# Nanobody designs against a Halobacteriales transcriptional regulator

The target is a transcriptional regulator from Halobacteriales, possibly a single domain of it: MIDGVEEEVDMLDRHLEVLQMVVNNEPIGIVKMSNELGYDHHEIRYSLRILEEENLIEPTQQGAITTDETEAFIENWDEQIDDVRTRLTAMKIGE

The starting nanobody, numbered sequentially like the target, is: QVQLQESGGGLVQPGGSLRLSCAASGTDFSYERMGWYRQAPGKERELVASISYSGKARYAESVEGRFTISRDNVKNTLYLQMNSLKPEDTAMYYCRDFRTQSWGQGTQVTVSS

The two are predicted to dock like this:
Amino acid sequence: MIDGVEEEVDMLDRHLEVLQMVVNNEPIGIVKMSNELGYDHHEIRYSLRILEEENLIEPTQQGAITTDETEAFIENWDEQIDDVRTRLTAMKIGE
Amino acid sequence: QVQLQESGGGLVQPGGSLRLSCAASGTDFSYERMGWYRQAPGKERELVASISYSGKARYAESVEGRFTISRDNVKNTLYLQMNSLKPEDTAMYYCRDFRTQSWGQGTQVTVSS
Repeated sequence: MIDGVEEEVDMLDRHLEVLQMVVNNEPIGIVKMSNELGYDHHEIRYSLRILEEENLIEPTQQGAITTDETEAFIENWDEQIDDVRTRLTAMKIGE
Repeated sequence: QVQLQESGGGLVQPGGSLRLSCAASGTDFSYERMGWYRQAPGKERELVASISYSGKARYAESVEGRFTISRDNVKNTLYLQMNSLKPEDTAMYYCRDFRTQSWGQGTQVTVSS
């Protein structure tokens, strides 16, 4: 049960690592991201697809770049994580 | 302002062992995915091992079973235990902080008879 949640957290963390790589190095391609982050090409490709669906990156001939929405997402991200943390804290049952 | 400092490299015979250390400062080490890369002369830098903040490790196929990555979050130190060393392990070894995209300066490992 909890192991499945941890796997989803790891995948979210990968999506954020990929997003940050694009922010810092745009335009950037899959091969360079794979080398820099140590994830397989298919993992990078999947993360880029998720980020594109969220309108946080877009593909170009030179590689992935950020969109006009990326900065606002990053600025609001900490609050979104704090909300999830609060919900998880409410799930404690040992007390 | 992230500082990564590797140590523990040296000259060793085939079949020998070394333990590399990477001292980290200026980062939230306990929450960072970390890794070891290596670069042999004339080759690109390649991943050797990575470790998540929770301790889950990944290894390059060429080192699996021989190398062990670990971390000490109290000392903010990353380790690489290298056993059964081979001449092809000869390289400059680098510490990597994936979140900050930072590199250390490297420590040389030479495996030669």

All structures and binding outcomes here are computed predictions, untested by experiment.

## Design 1

Problem: After Asp28Glu and Ser30Pro in the binder's CDR1, does predicted binding go down?

Solution: No, it stays about level, and the starting design remains the current lead. Neither position touches the target steadily, before or after. Binder Ser54 gains a hydrogen bond to target Asp10, while binder Arg96 loses its bonds to target Glu36, changes that may offset each other.

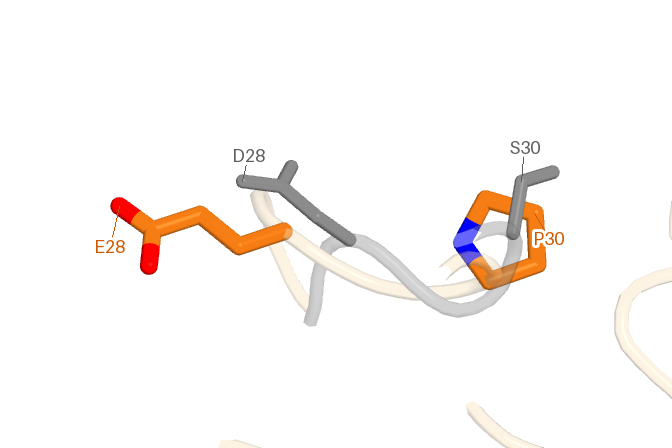
Asp28Glu and Ser30Pro, with old side chains gray and new ones orange; target residues, blue in close-ups, are too distant to appear. Here and below, any dashes link polar atoms that lie close in one sampled model; only those that persist from model to model count as bonds in the text.

## Design 2

Problem: Is predicted binding enhanced by Arg58Ser in CDR2 with Arg96Tyr in CDR3?

Solution: No, it is greatly diminished. In the current lead, these arginines form salt bridges with target Glu43 and Glu36, respectively. With both neutralized, no reliable pose emerges. Losing positive charge against an acidic surface is a plausible cause, though the two replacements cannot be judged separately.

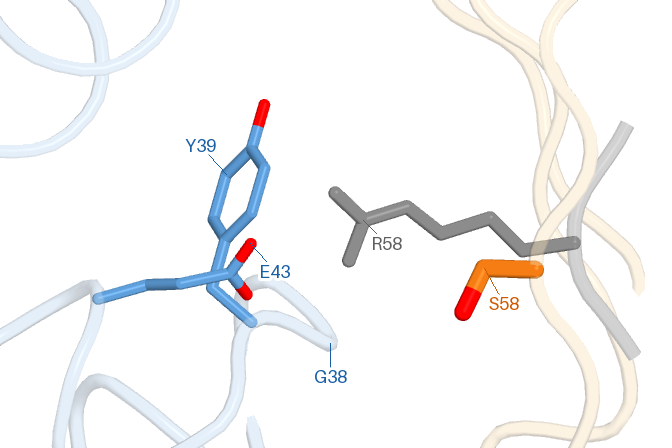
Arg58Ser beside target Gly38, Tyr39 and Glu43.

## Design 3

Problem: Are Arg33Lys in CDR1 and Arg96His likely to hurt the interaction?

Solution: Yes, they are predicted to hurt it badly. Binder Arg33 normally forms a salt bridge with target Glu17 and hydrogen-bonds to Tyr39 and the Leu37 backbone. Lysine keeps the charge but lacks arginine's flat, branched tip, and mostly neutral histidine is a poor partner for target Glu36. Either could explain why the complex cannot be modelled confidently.

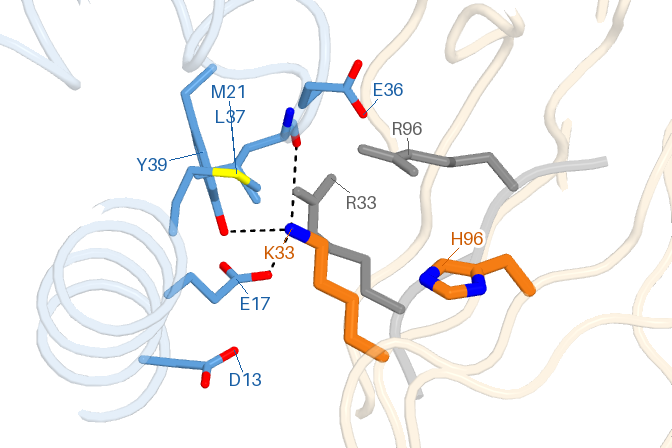
Arg33Lys and Arg96His near target Glu17, Glu36, Leu37 and Tyr39.

## Design 4

Problem: With Phe29Tyr and Glu32Pro in CDR1, does predicted binding drop?

Solution: No, it rises greatly, and this becomes the current lead. Neither position makes steady contact in either form. Elsewhere, binder Arg33 settles against target Glu17, binder Ser52 hydrogen-bonds to target Asp10, and binder Tyr53 meets target Glu6, while some contacts around target Asn35 to Gly38 fade. Proline may stiffen the loop, and removing glutamate may ease repulsion, but the gain belongs to the pair.

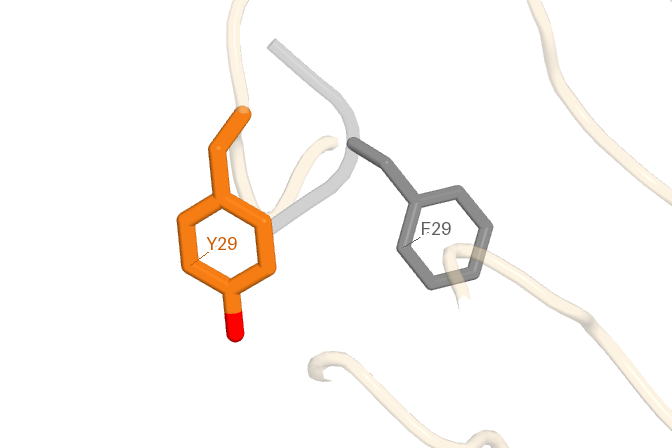
Phe29Tyr, with no target residue close enough to draw.

## Design 5

Problem: Do Tyr31Ile in CDR1 and Ser52Thr in CDR2 enhance predicted binding?

Solution: No, they diminish it. Position 31 has no steady contact either way. Threonine at 52 rests against target Asp10 without serine's hydrogen bond, and binder Tyr53 loses touch with target Glu6 and Val9. The added methyl group may crowd this spot.

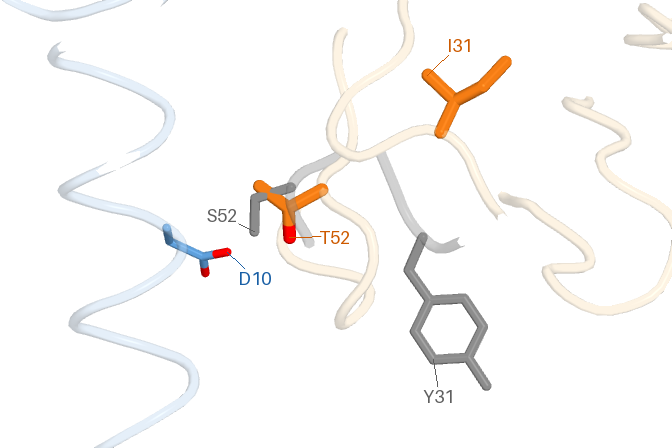
Ser52Thr and Tyr31Ile, shown with target Asp10.

## Design 6

Problem: Should Arg96Leu and Phe98Val in CDR3 be expected to harm the interaction?

Solution: Yes, the predicted harm is severe. Leucine cannot keep the salt bridge to target Glu36 and finds no steady partner. Valine only grazes target Glu17 and Leu37, which the larger phenylalanine ring lies against. Both losses may contribute.

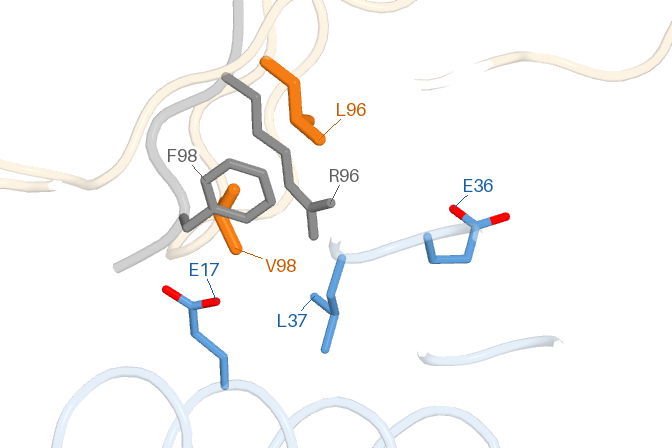
Phe98Val and Arg96Leu with target Glu17, Glu36 and Leu37.

## Design 7

Problem: After Asp28Glu and Pro32Arg in CDR1, does predicted binding fall?

Solution: Yes, it falls. Neither position contacts the target steadily, yet binder Ser52 loses its bond to target Asp10, and binder Tyr53 leaves target Glu6 and Val9. Since Asp28Glu is tolerated in Design 1, losing proline's rigidity is the likelier cause, though this is unproven.

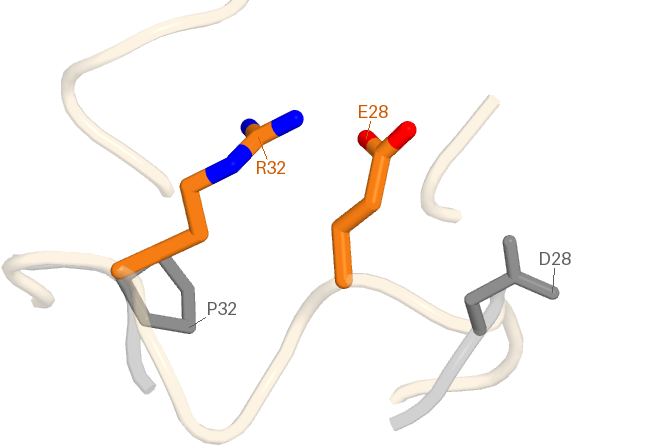
Asp28Glu and Pro32Arg, with no target residue within drawing range.

## Design 8

Problem: Is predicted binding enhanced by Tyr53Phe in CDR2 with Phe98Trp in CDR3?

Solution: No, it is essentially unaltered, so the current lead stands. Like tyrosine, Phe53 lies against target Glu6 and Val9 and bonds to Asp10 through its backbone, suggesting that the hydroxyl is dispensable. Binder Trp98 keeps contact with target Leu37 but not Glu17.

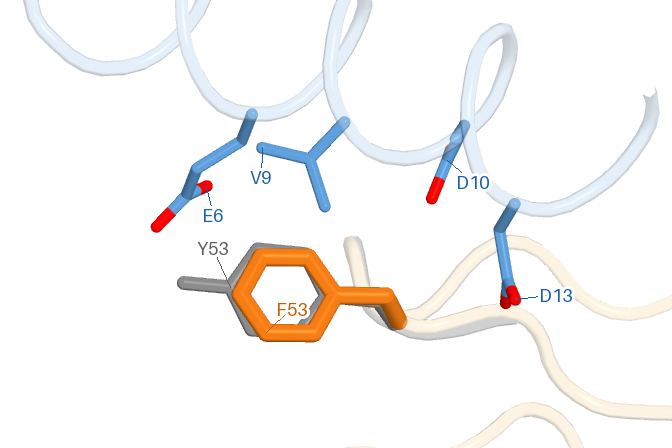
Tyr53Phe beside target Glu6, Val9, Asp10 and Asp13.

## Design 9

Problem: Are Ser54Val and Arg58Asn in CDR2 likely to hurt the interaction?

Solution: Yes, the predicted damage is large. Valine keeps the backbone hydrogen bond to target Asp10 but has no hydroxyl for the side-chain bond. Short, neutral asparagine gives up arginine's salt bridge with target Glu43 and its contact with Tyr39. Each replacement removes a partner for an acidic group, and their shares of the loss are unknown.

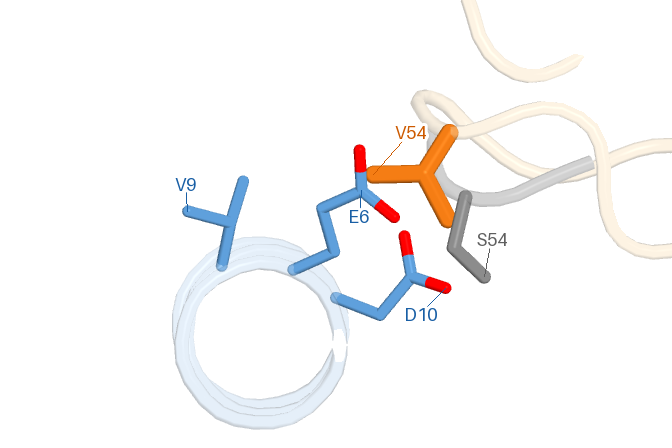
Ser54Val near target Glu6, Val9 and Asp10.

## Design 10

Problem: With Arg33Asn alone, does predicted binding go down?

Solution: Yes, steeply. No dependable pose remains. Asparagine can form hydrogen bonds, but it is uncharged and probably too short to link target Glu17, Leu37 and Tyr39 as arginine does.

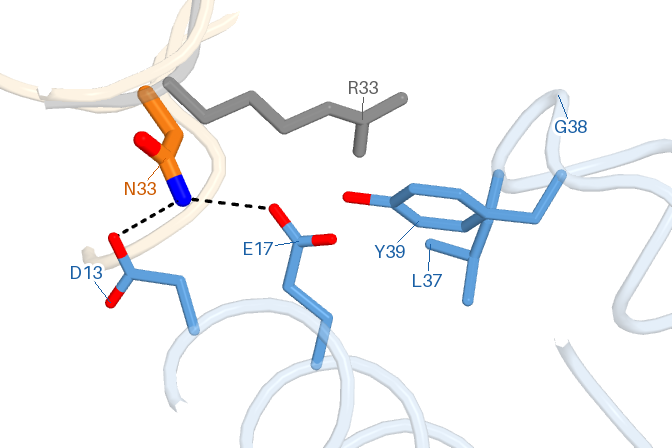
Arg33Asn among target Glu17, Leu37, Gly38 and Tyr39.

## Design 11

Problem: Does Phe98Trp on its own enhance predicted binding?

Solution: No, it greatly diminishes it. The larger ring leaves target Leu37, lies along Asp13, Leu16, Glu17 and Gln20, and hydrogen-bonds to Asp13. Meanwhile binder Tyr53 loses target Val9, and binder Ser54 loses its backbone bond to target Asp10. Tryptophan stays on Leu37 and is tolerated in Design 8, so ring placement may matter more than size. The contacts do not explain why Tyr53Phe makes that difference.

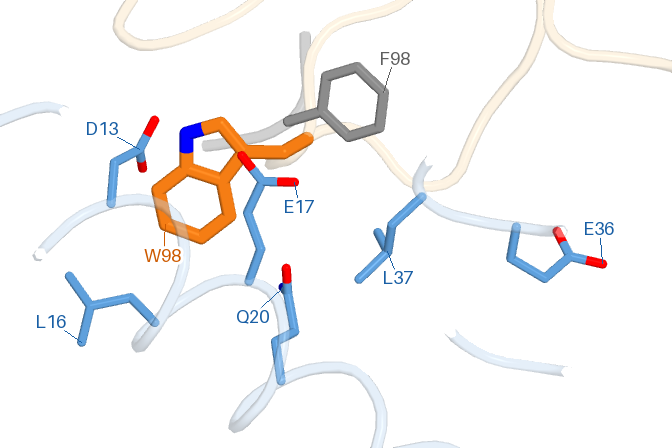
Phe98Trp with target Asp13, Leu16, Glu17, Gln20 and Leu37.

## Design 12

Problem: Is Arg33Leu likely to weaken the interaction?

Solution: Yes, it is predicted to weaken it drastically. The binder can no longer be placed with confidence. Leucine might nestle against target Tyr39, but it offers neither a charge for Glu17 nor a side-chain donor for the Leu37 backbone.

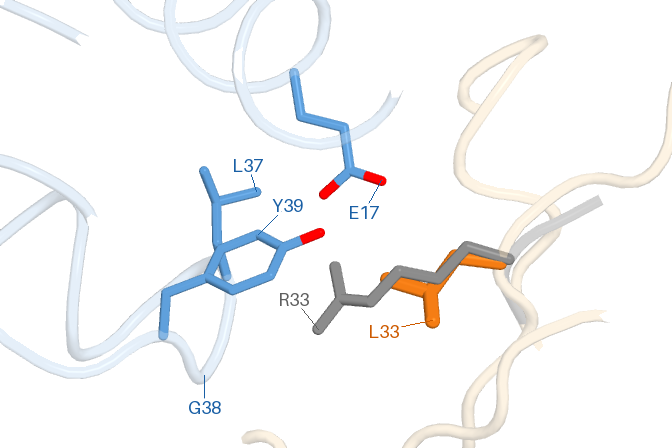
Arg33Leu laid onto the earlier pose, near target Glu17, Leu37 and Tyr39.

## Design 13

Problem: After Ser52Thr alone, does predicted binding decline?

Solution: Yes, it declines. Threonine merely brushes target Asp10, and binder Tyr53 loses its contacts with target Glu6, Val9 and Asp10. Binder Arg96 regains a bond to the target's Glu36 backbone, which does not compensate. This replacement could account for Design 5's loss, probably because a branched side chain fits poorly here.

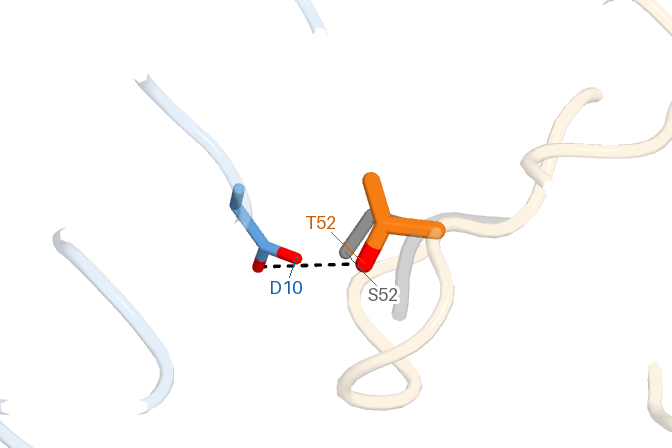
Ser52Thr next to target Asp10.

## Design 14

Problem: Is predicted binding enhanced by Arg33Tyr?

Solution: No, it is sharply diminished. Tyrosine touches and hydrogen-bonds to target Glu17, but the salt bridge and the links to Leu37 and Tyr39 disappear. The pose shifts, and binder Lys56 pairs with target Asp10 as binder Tyr53 and Ser54 lose their backbone bonds to it. Reaching Glu17 alone appears insufficient.

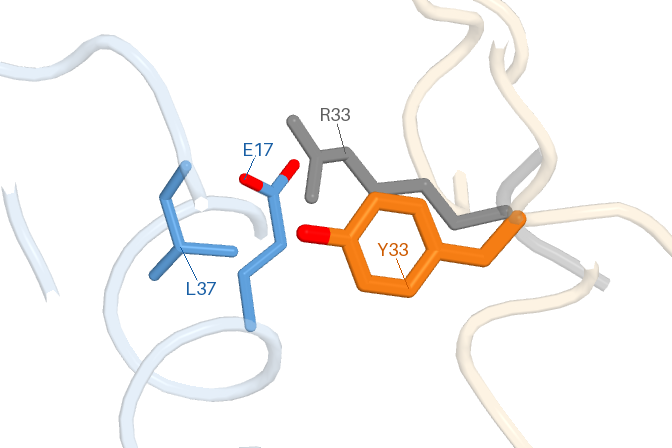
Arg33Tyr with target Glu17 and Leu37.

## Design 15

Problem: Is Arg99Leu in CDR3 likely to hurt the interaction?

Solution: No, it is predicted to help, and this becomes the current lead. Arginine's salt bridge with target Asp13 disappears, but leucine settles against target Leu16 and Glu17, and its backbone hydrogen-bonds to Gln20. Binder Arg58 also loses touch with target Tyr39. Covering a nonpolar patch on this helix seems worth more than the charge pair.

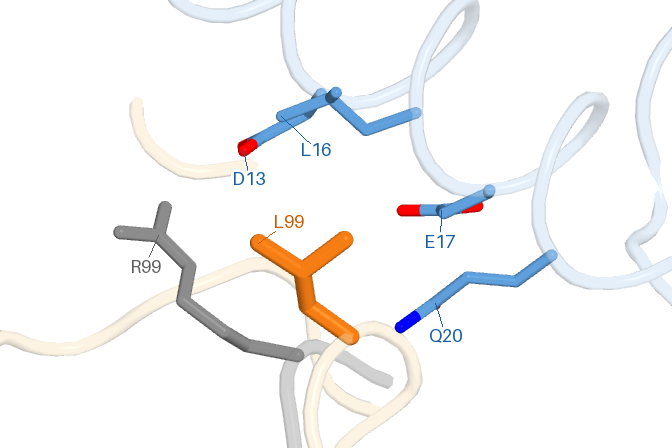
Arg99Leu beside target Asp13, Leu16, Glu17 and Gln20.

## Design 16

Problem: With Ser52Leu and Tyr53His in CDR2, does predicted binding go down?

Solution: Yes, it goes down, and neither replacement is kept. Leucine cannot hydrogen-bond to target Asp10 and hardly reaches it, while histidine loses tyrosine's hold on target Glu6, Val9 and Asp10. Binder Ser54 also detaches. Extra bulk at 52, a smaller and more polar ring at 53, or both may dislodge the loop.

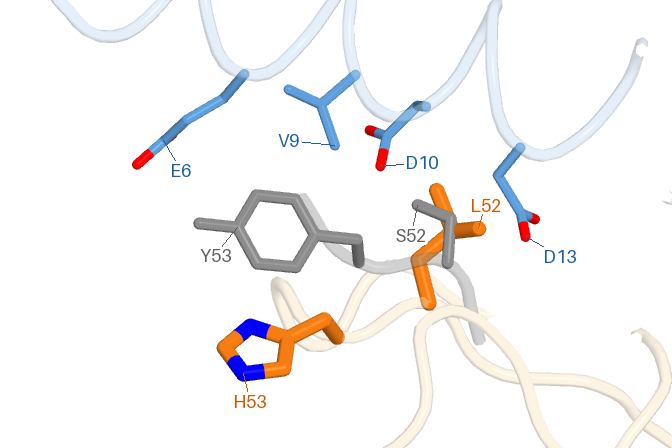
Tyr53His and Ser52Leu near target Glu6, Val9 and Asp10.

## What the predictions favor

The best design is Design 15, which carries Phe29Tyr, Glu32Pro and Arg99Leu and is predicted to bind far better than the start: QVQLQESGGGLVQPGGSLRLSCAASGTDYSYPRMGWYRQAPGKERELVASISYSGKARYAESVEGRFTISRDNVKNTLYLQMNSLKPEDTAMYYCRDFLTQSWGQGTQVTVSS

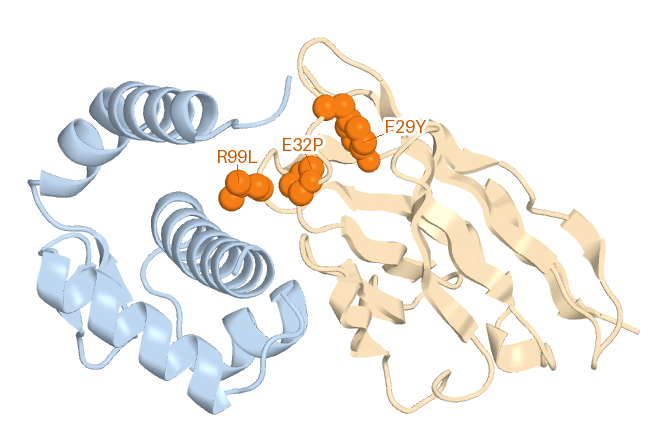
The final complex, with the target pale blue, the binder pale orange and the side chains that differ from the start as orange spheres.

The predictions favor arginine at binder position 33, linking target Glu17, Leu37 and Tyr39. Asparagine, leucine and tyrosine each fare far worse. Binder Arg58, paired with target Glu43, and Arg96 are prudent to keep, although neither is replaced alone and Arg96 has no steady contact in the final model.

In CDR2, the models favor small serines at 52 and 54 to hydrogen-bond with target Asp10, and tyrosine or perhaps phenylalanine at 53 against target Glu6 and Val9. In CDR3, they favor Phe98 against target Glu17 and Leu37, and Leu99 against target Leu16. Binder Tyr29 and Pro32 together appear to help indirectly.

The changes to avoid are replacing Arg33, enlarging Ser52, putting tryptophan alone at 98, and assuming that every salt bridge to this acidic target is worth more than a well-placed nonpolar side chain.